Nanobody design against a Chloroflexota DUF309 protein

The target is a DUF309 domain-containing protein from unclassified Chloroflexota, possibly just one domain of it.

Target sequence: MSGSGRTPPRTVRQGGRLKAYRPIGEVERRAAFAAAVAAYERGDAFLAHELLEPAWMGTADEAERDLYQGLIKLAAAEVHAVRGNATGVGKNLRGALQRLERADRGGFHGGLDLPALCGAIAARLAGLEAGDEWASRPLAKPILPGR

Starting nanobody: QVQLVESGGGLVQAGGSLRLSCAASGRSISSYVMGWFRQAQGKEREFVATIFWGGGATYYTNSVKGRFTISRDDATNTVYLQMNSLKPEDTAIYYCAANNRYIYGGLVSPSGYDYWGQGTQVTVSS

Predicted complex (target, then binder):
């Protein structure tokens, strides 16, 4: 376990609502992304989710934001799978697919093979629709395919 | 406007094989989810197999797993269904279908697909 790649999320509360973090720089965003990918592939979807939140809030580029939001939703689907919430799995996988498709169209892939990842997400969604138990369970080998 | 035309159906003995083709025209299918459905006499159209864009990820209904293989060739704008170890229960009209978005629900349901071929008959004799 390493603490060096983990940045605590920052939230600004105003009027009882959570507000976006102040922007973080490109170097910090890339580091957060790399750490999140590694965490997700180790099966630590919650940490992956936490690492990507400030990166998502800290970027103005739409395709970059879509990549981060897509991975956040993919990680959230795994958190729901651990909790046995098949509805949450499906909702988050559909959201992930939408965002990752947009990131791919916008040319921001972060070194990932977004078409392959989207295909895998869609196949899992087909399994959920058909009622296959494996589709709602945590992934045994969470993989983010590289280019 | 995508137009889909199936071919390769016919009469085959149980245990035999057929390869269905779905030729697409009008637009490239490279960004489409492509599927095969079938409809036996007196039954509703049912899901058989789907193949996703990008990496060729596939999903099959349980009754055909291990016997049927869906594939796509985006360069020739064609989708295939290789059907091996055919059973009389596989007798049906087989339809090719296309959906050009990863939409909410409907990946294994006819309602999720926007474009359809006219179908090709597969008859498996015992």
């Amino acid at each position: 376990m390493s603490g060096s790649g983990r940045t605590p999320p920052r939230t600004v509360r105003q009027g009882g609502r959570l507000k976006a973090y102040r922007p973080i720089g490109e170097v910090e965003r890339r580091a957060a992304f790399a750490a999140a990918v590694a965490a997700y592939e180790r099966g630590d979807a919650f940490l992956a989710h936490e690492l990507l939140e400030p990166a998502w809030m800290g970027t103005a580029d739409e395709a970059e934001r879509d990549l981060y939001q897509g991975l956040i939703k993919l990680a959230a689907a795994e958190v729901h799978a651990v909790r046995g919430n098949a509805t949450g799995v499906g909702k988050n996988l559909r959201g992930a697919l939408q965002r990752l498709e947009r990131a791919d169209r916008g040319g921001f892939h972060g070194g990932l093979d977004l078409p392959a990842l989207c295909g895998a997400i869609a196949a899992r969604l087909a399994g959920l629709e058909a009622g296959d138990e494996w589709a709602s369970r945590p992934l045994a080998k969470p993989i983010l395919p590289g280019r | 406007q995508v137009q889909l035309v199936e071919s390769g159906g016919g009469l085959v003995q149980a245990g035999g094989s057929l390869r269905l083709s779905c030729a697409a025209s009008g637009r490239s299918i490279s960004s489409y989810v492509m599927g095969w459905f079938r409809q036996a006499q007196g039954k509703e159209r049912e899901f058989v197999a789907t193949i996703f864009w990008g990496g060729g990820a596939t999903y099959y209904t349980n009754s055909v797993k291990g016997r049927f293989t869906i594939s796509r060739d985006d360069a020739t704008n064609t989708v295939y269904l290789q059907m091996n170890s055919l059973k009389p229960e596989d007798t049906a009209i087989y339809y090719c279908a296309a959906n050009n978005r990863y939409i909410y629900g409907g990946l294994v349901s006819p309602s999720g697909y926007d474009y359809w071929g006219q179908g090709t008959q597969v008859t498996v004799s015992s």

The starting design sits on a largely helical surface, with residues numbered sequentially along each chain rather than by an antibody scheme. In its CDR2, Phe52, Trp53 and Ala57 cover the target's Pro115, Cys118, Gly119, Ala122 and Ala123, while Tyr59 lies over the patch from Ala126 to Trp134 and hydrogen-bonds to Asp132. In its CDR3, Tyr102 and Tyr104 rest against the target's Arg94, Leu97 and Glu101, and the backbone of Gly106, Leu107 and Val108 hydrogen-bonds to the target's Glu129.

All structures and binding changes here are computed from a model of each variant's interface, not measured. Each trial makes one swap in the reference, the best design up to that point.

Trial 1. With asparagine in place of Gly55, predicted affinity falls. This CDR2 glycine only grazes the target's Ala116, and the variant has no reliable pose to inspect. The turn may need glycine's backbone freedom, or may lack room for a side chain.

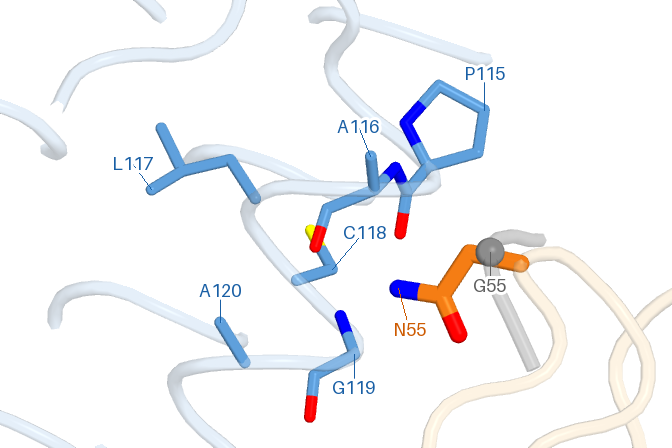
Asparagine (orange) in place of Gly55 (gray), overlaid on the earlier pose beside target residues Pro115 to Ala120 (blue). Only one of the repeated predictions is pictured each time, with dashes for its possible hydrogen bonds; some don't hold up in repeat predictions, and the text doesn't count them.

Trial 2. Threonine in place of Val33 gives a better predicted binder and becomes the reference. Neither residue keeps contact with the target from this CDR1 position, but the binder's Tyr104 now reaches the target's Leu97. A hydroxyl on a side chain of similar shape may act indirectly, by adjusting how the loops sit.

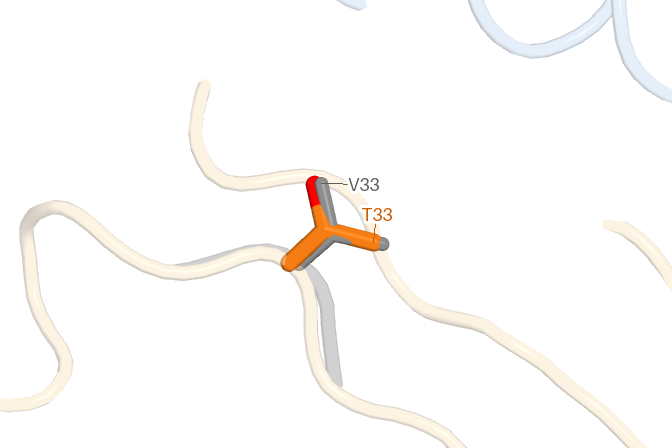
Threonine in place of Val33, with no target residue near enough to show.

Trial 3. For alanine in place of Trp53, the predicted effect is negative. The CDR2 tryptophan lies against the target's Pro115 and Cys118, whereas alanine only brushes Pro115. A methyl group probably leaves too much of this nonpolar patch uncovered.

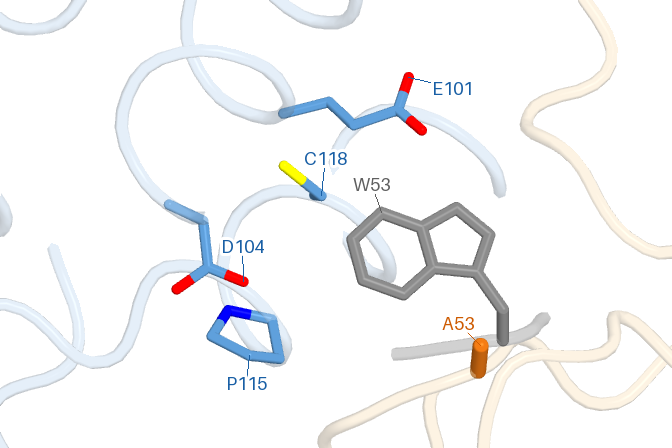
Alanine in place of Trp53, near the target's Glu101, Asp104, Pro115 and Cys118.

Trial 4. Glutamine in place of Arg101 makes a poorer predicted binder. In the reference, this CDR3 arginine forms a salt bridge with the target's Glu101. Neutral, shorter glutamine holds no contact, and the binder's Tyr104 also leaves the target's Leu97. The charge pair plausibly helps position the loop.

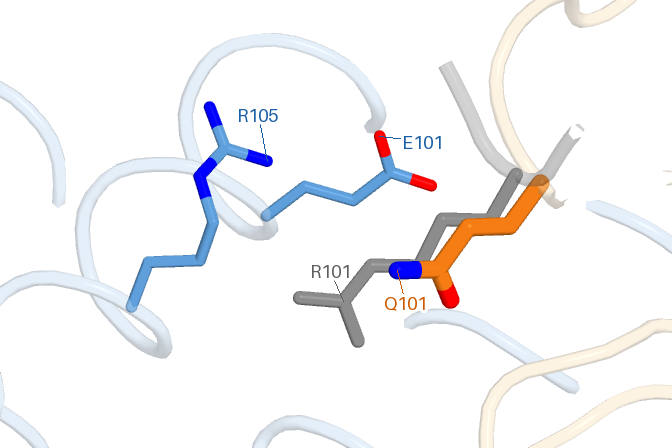
Glutamine in place of Arg101, near the target's Glu101 and Arg105.

Trial 5. Predicted affinity falls sharply with arginine in place of Val108. The CDR3 valine nestles against the target's Ala126, Glu129 and Ala130, its backbone bonded to Glu129. The variant cannot be placed with confidence. Despite the nearby acid, a long charged side chain seems ill suited to this close, alanine-lined spot.

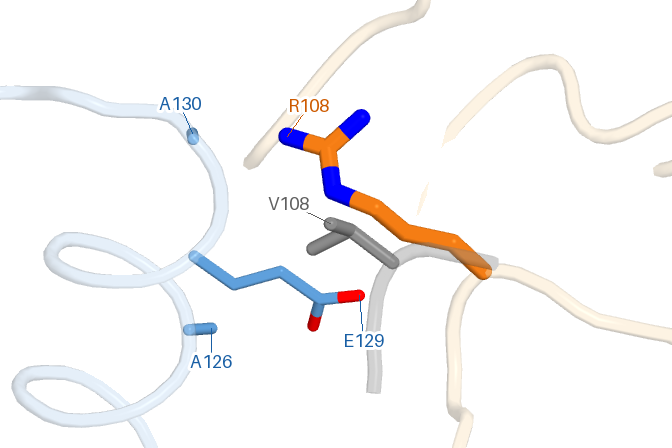
Arginine in place of Val108, near the target's Ala126, Glu129 and Ala130.

Trial 6. With alanine in place of Leu107, predicted affinity rises, and the swap is carried forward. The CDR3 leucine rests on the target's Leu125 and Ala126 and makes a backbone hydrogen bond to Glu129. Alanine merely skims Ala126 and Glu129, and the binder's Val108 loses its own bond to Glu129. These losses do not explain the gain, though a smaller residue might let the loop settle more easily.

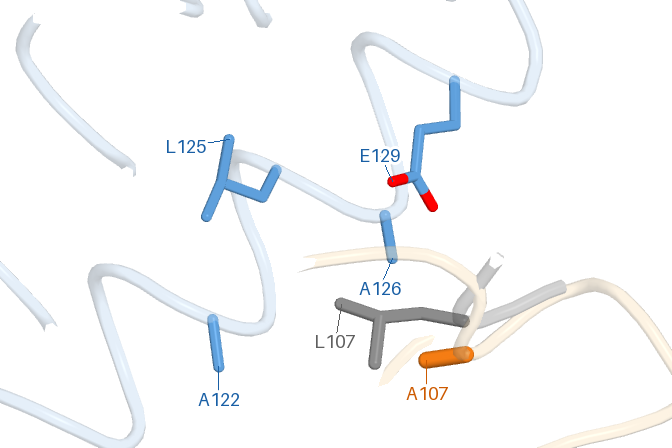
Alanine in place of Leu107, near the target's Ala122, Leu125, Ala126 and Glu129.

Trial 7. Leucine in place of Phe52 yields a much poorer predicted binder. The CDR2 phenylalanine lies on the target's Ala122 and Ala123, and with leucine no dependable pose emerges. Greasiness alone appears insufficient: the shallow surface of an alanine-rich helix probably suits a flat ring better than a branched chain.

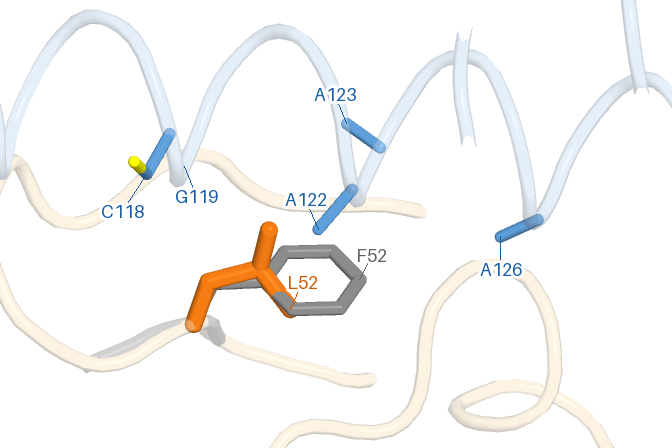
Leucine in place of Phe52, overlaid on the earlier pose near the target's Gly119, Ala122 and Ala123.

Trial 8. The predicted effect of tryptophan in place of Tyr59 is strongly negative. This CDR2 tyrosine spans the target's Ala126, Gly127, Ala130, Asp132 and Trp134, and hydrogen-bonds to Asp132. Tryptophan is bulkier and lacks the hydroxyl, but the variant's placement is too uncertain to show whether either difference is responsible.

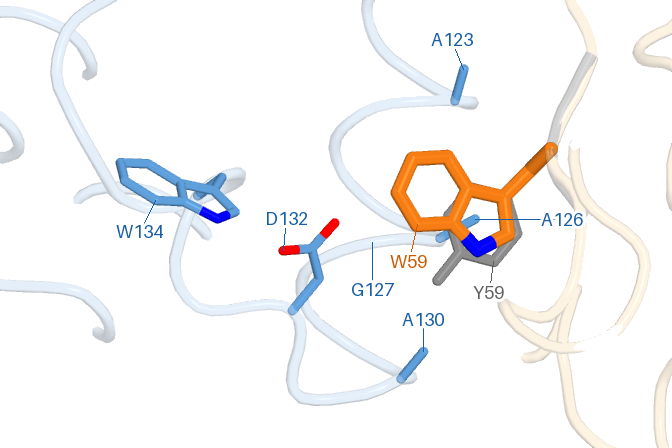
Tryptophan in place of Tyr59, near the target's Ala126, Gly127, Ala130, Asp132 and Trp134.

Trial 9. Arginine in place of Asn99 has a positive predicted effect and joins the reference. Neither side chain engages the target consistently from this CDR3 position. Elsewhere, the binder's Trp53 regains contact with the target's Cys118, while Tyr59 stops resting against the target's Asp132. Any benefit is presumably indirect, perhaps through loop shape.

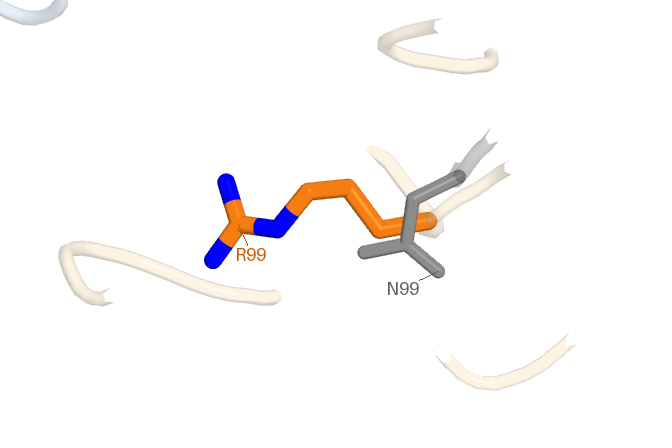
Arginine in place of Asn99, with no target residue in range.

Trial 10. With aspartate in place of Ser111, the design is a poorer predicted binder. This CDR3 position has no lasting target contact before or after, so the contacts offer no explanation. The added charge could disturb the loop itself.

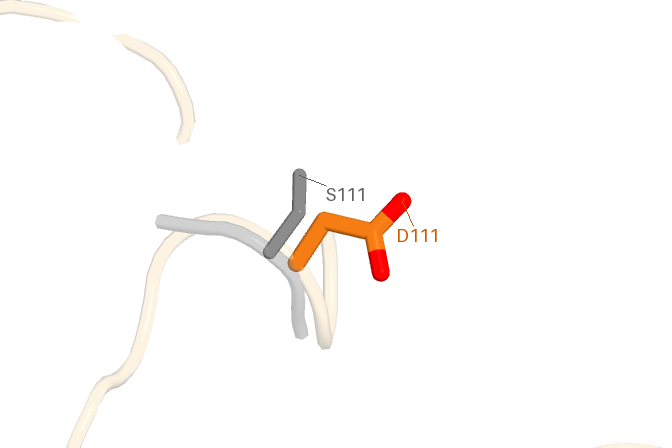
Aspartate in place of Ser111, with no target residue close enough to appear.

Trial 11. Predicted affinity falls with valine in place of Trp53. Tryptophan here covers the target's Glu101, Pro115 and Cys118, and valine holds none of them. CDR3 rearranges too: the binder's Tyr102 moves from the target's Arg105 to Leu97, Cys118 and Ala122, and the binder's Arg101 loses a salt bridge to the target's Asp104. Together with the alanine result, this suggests that the position needs a large side chain.

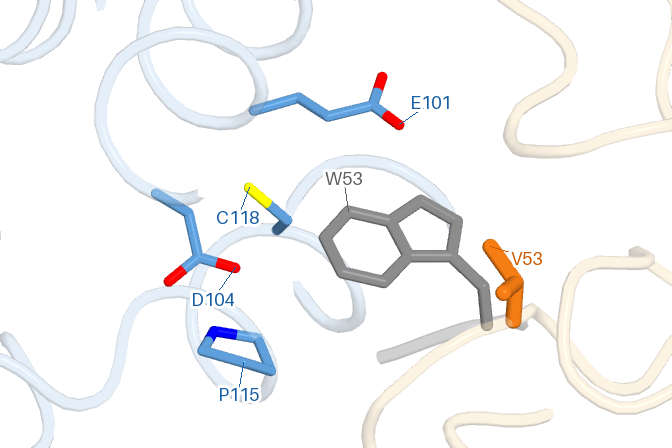
Valine in place of Trp53, near the target's Glu101, Asp104, Pro115 and Cys118.

Trial 12. Serine in place of Gly105 has a negative predicted effect. The CDR3 glycine lightly touches the target's Arg94, Leu125 and Glu129, and serine only Glu129. The binder's Arg101 draws away from the target's Arg105, a like charge, but also loses its packing on Glu101 and its salt bridge to Asp104. Even a small side chain seems to shift the loop.

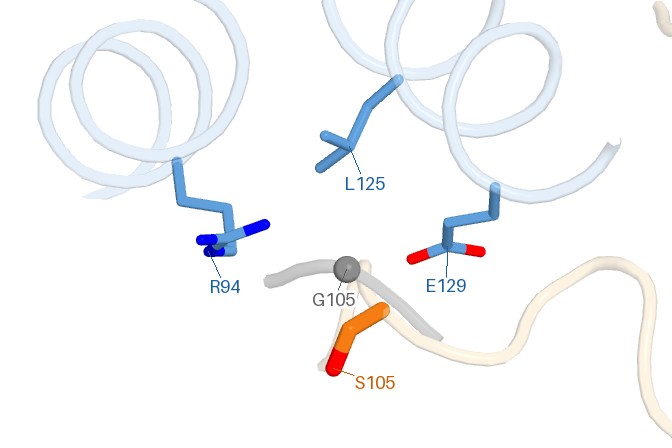
Serine in place of Gly105, near the target's Arg94, Leu125 and Glu129.

Trial 13. Tryptophan in place of Tyr59, now on the reference carrying Arg99, leaves predicted affinity about level and is not kept. The indole lies on the target's Ala126, Gly127 and Asp132, giving up Ala130, Trp134 and the hydrogen bond. The steep fall in trial 8 therefore cannot mean that tryptophan never fits. Tolerance may depend on the rest of the binder, or the prediction may be unstable here.

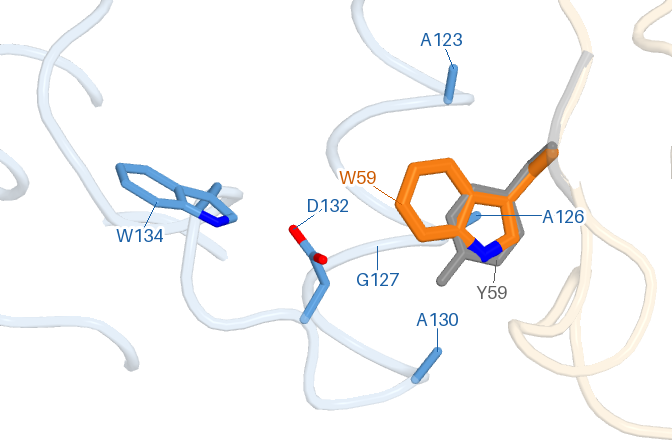
Tryptophan in place of Tyr59, beside the target's Ala123, Ala126, Gly127, Ala130, Asp132 and Trp134.

Trial 14. Asparagine in place of Gly105 gives a poorer predicted binder. It keeps glycine's faint contact with the target's Arg94 and Glu129, but not Leu125. The binder's Ala107 gains a backbone bond to Glu129, yet its Arg101 and Tyr104 both lose packing on the target's Glu101, and the salt bridge to the target's Asp104 breaks. Serine disrupts the same bridge, so glycine probably permits the loop shape that supports it.

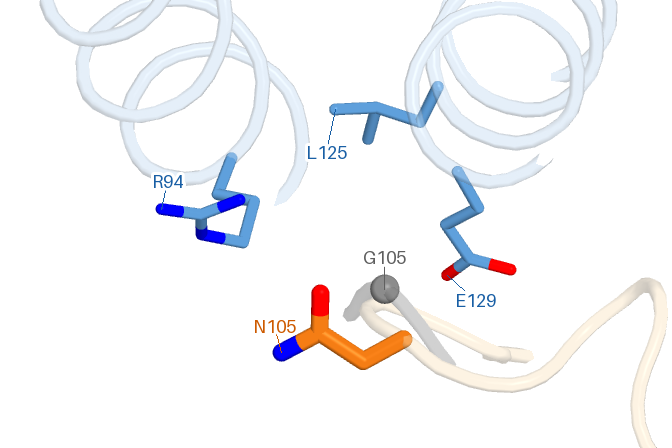
Asparagine in place of Gly105, near the target's Arg94, Leu125 and Glu129.

Trial 15. For leucine in place of Tyr104, the predicted effect is roughly neutral, and the reference stands. The CDR3 tyrosine lies along the target's Leu97, Gln98 and Glu101, with a hydrogen bond to Glu101 and a backbone one to Arg94. Leucine retains only the packing on Leu97 and Gln98, suggesting that nonpolar coverage there is what matters most.

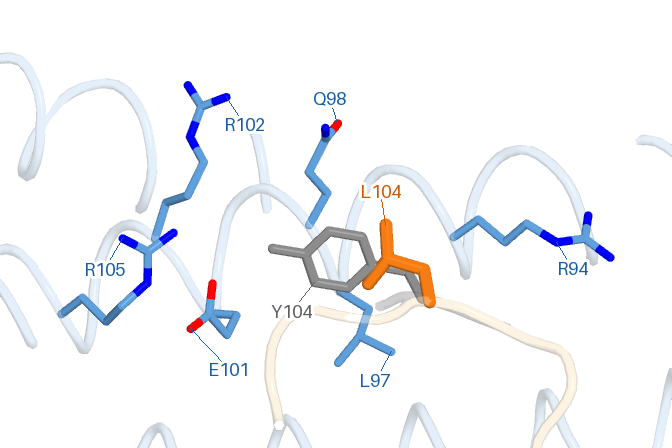
Leucine in place of Tyr104, near the target's Arg94, Leu97, Gln98 and Glu101.

Trial 16. With phenylalanine in place of Gly54, predicted affinity falls. The CDR2 glycine just brushes the target's Pro115, Ala116 and Gly119, while the ring reaches Leu97, Cys118, Gly119 and Ala122. The binder's Tyr104 gains the target's Arg94, but Trp53 comes off the target's Pro115 and Cys118, and the binder's Arg101 loses packing on the target's Glu101. The new contacts apparently displace more useful ones.

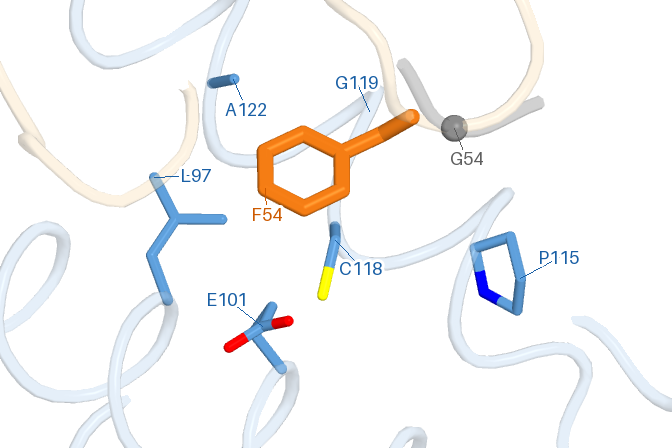
Phenylalanine in place of Gly54, near the target's Leu97, Pro115, Cys118, Gly119 and Ala122.

Trial 17. Aspartate in place of Gly106 makes a far poorer predicted binder. The CDR3 glycine hydrogen-bonds through its backbone to the target's Glu129, and the variant finds no trustworthy pose. Repulsion between the two acids is a likely cause, as is the loss of glycine's flexibility.

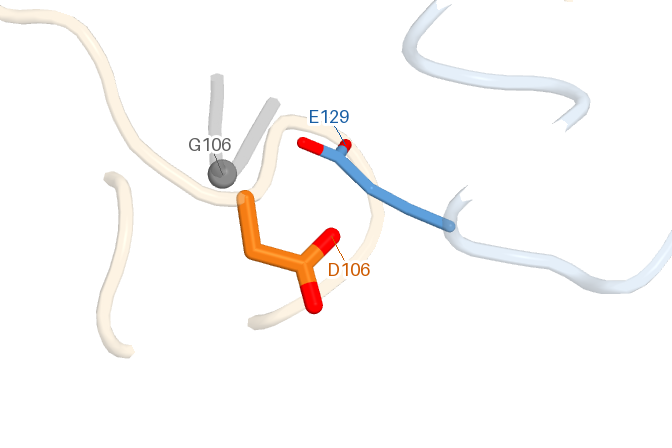
Aspartate in place of Gly106, near the target's Glu129.

Trial 18. Predicted affinity rises with glutamine in place of Tyr102, and this becomes the reference. The CDR3 tyrosine leans on the target's Glu101 and Arg105. Glutamine gives up Glu101 but stays against Arg105 and adds a hydrogen bond to it. A flexible amide that can accept a bond from arginine seems to suit this charged patch better than a ring.

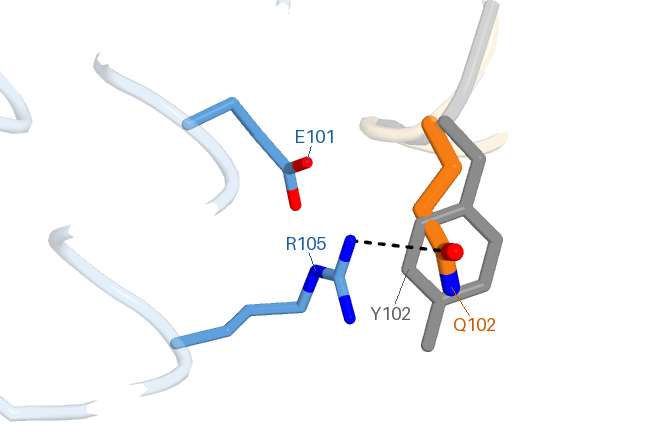
Glutamine in place of Tyr102, near the target's Glu101 and Arg105.

The best design overall carries Thr33, Arg99, Gln102 and Ala107. It is a far better predicted binder than the start, and its interface is modelled with confidence.

Final nanobody: QVQLVESGGGLVQAGGSLRLSCAASGRSISSYTMGWFRQAQGKEREFVATIFWGGGATYYTNSVKGRFTISRDDATNTVYLQMNSLKPEDTAIYYCAARNRQIYGGAVSPSGYDYWGQGTQVTVSS

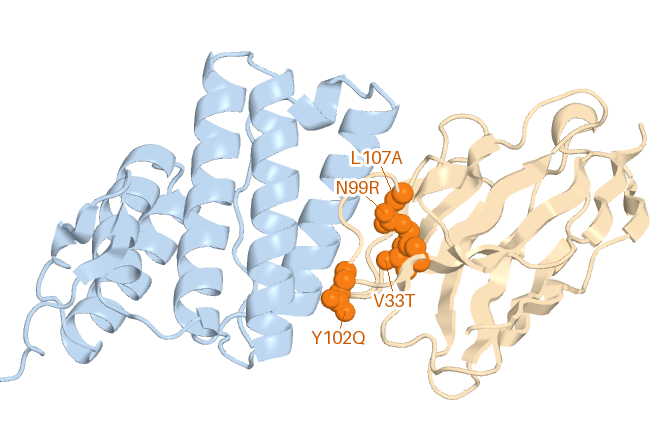
The final complex, with the target pale blue, the binder pale orange and side chains that differ from the start as orange spheres.

Against this target, the predictions favor aromatic side chains over the shallow, nonpolar helix surface: the binder's Phe52 on Ala122 and Ala123, Trp53 on Pro115 and Cys118, and Tyr59 across Ala126, Gly127 and Ala130. On the charged side they favor the binder's Arg101 paired with the target's Glu101 and Asp104, and the binder's Gln102 bonded to the target's Arg105. Binder position 104 can cover the target's Leu97 and Gln98 with tyrosine or leucine. Around the target's Glu129 they favor compact binder residues: Gly106 for its backbone bond, then Ala107 and Val108. Thr33 and Arg99 appear to help the binder without steady target contact.

The predictions argue against shrinking binder positions 52 or 53, removing the charge at 101, or placing arginine at 108 or aspartate at 111. They also favor leaving the binder's glycines at 54, 55, 105 and 106 alone, since every side chain tried there lowers predicted affinity, even one that adds contacts of its own.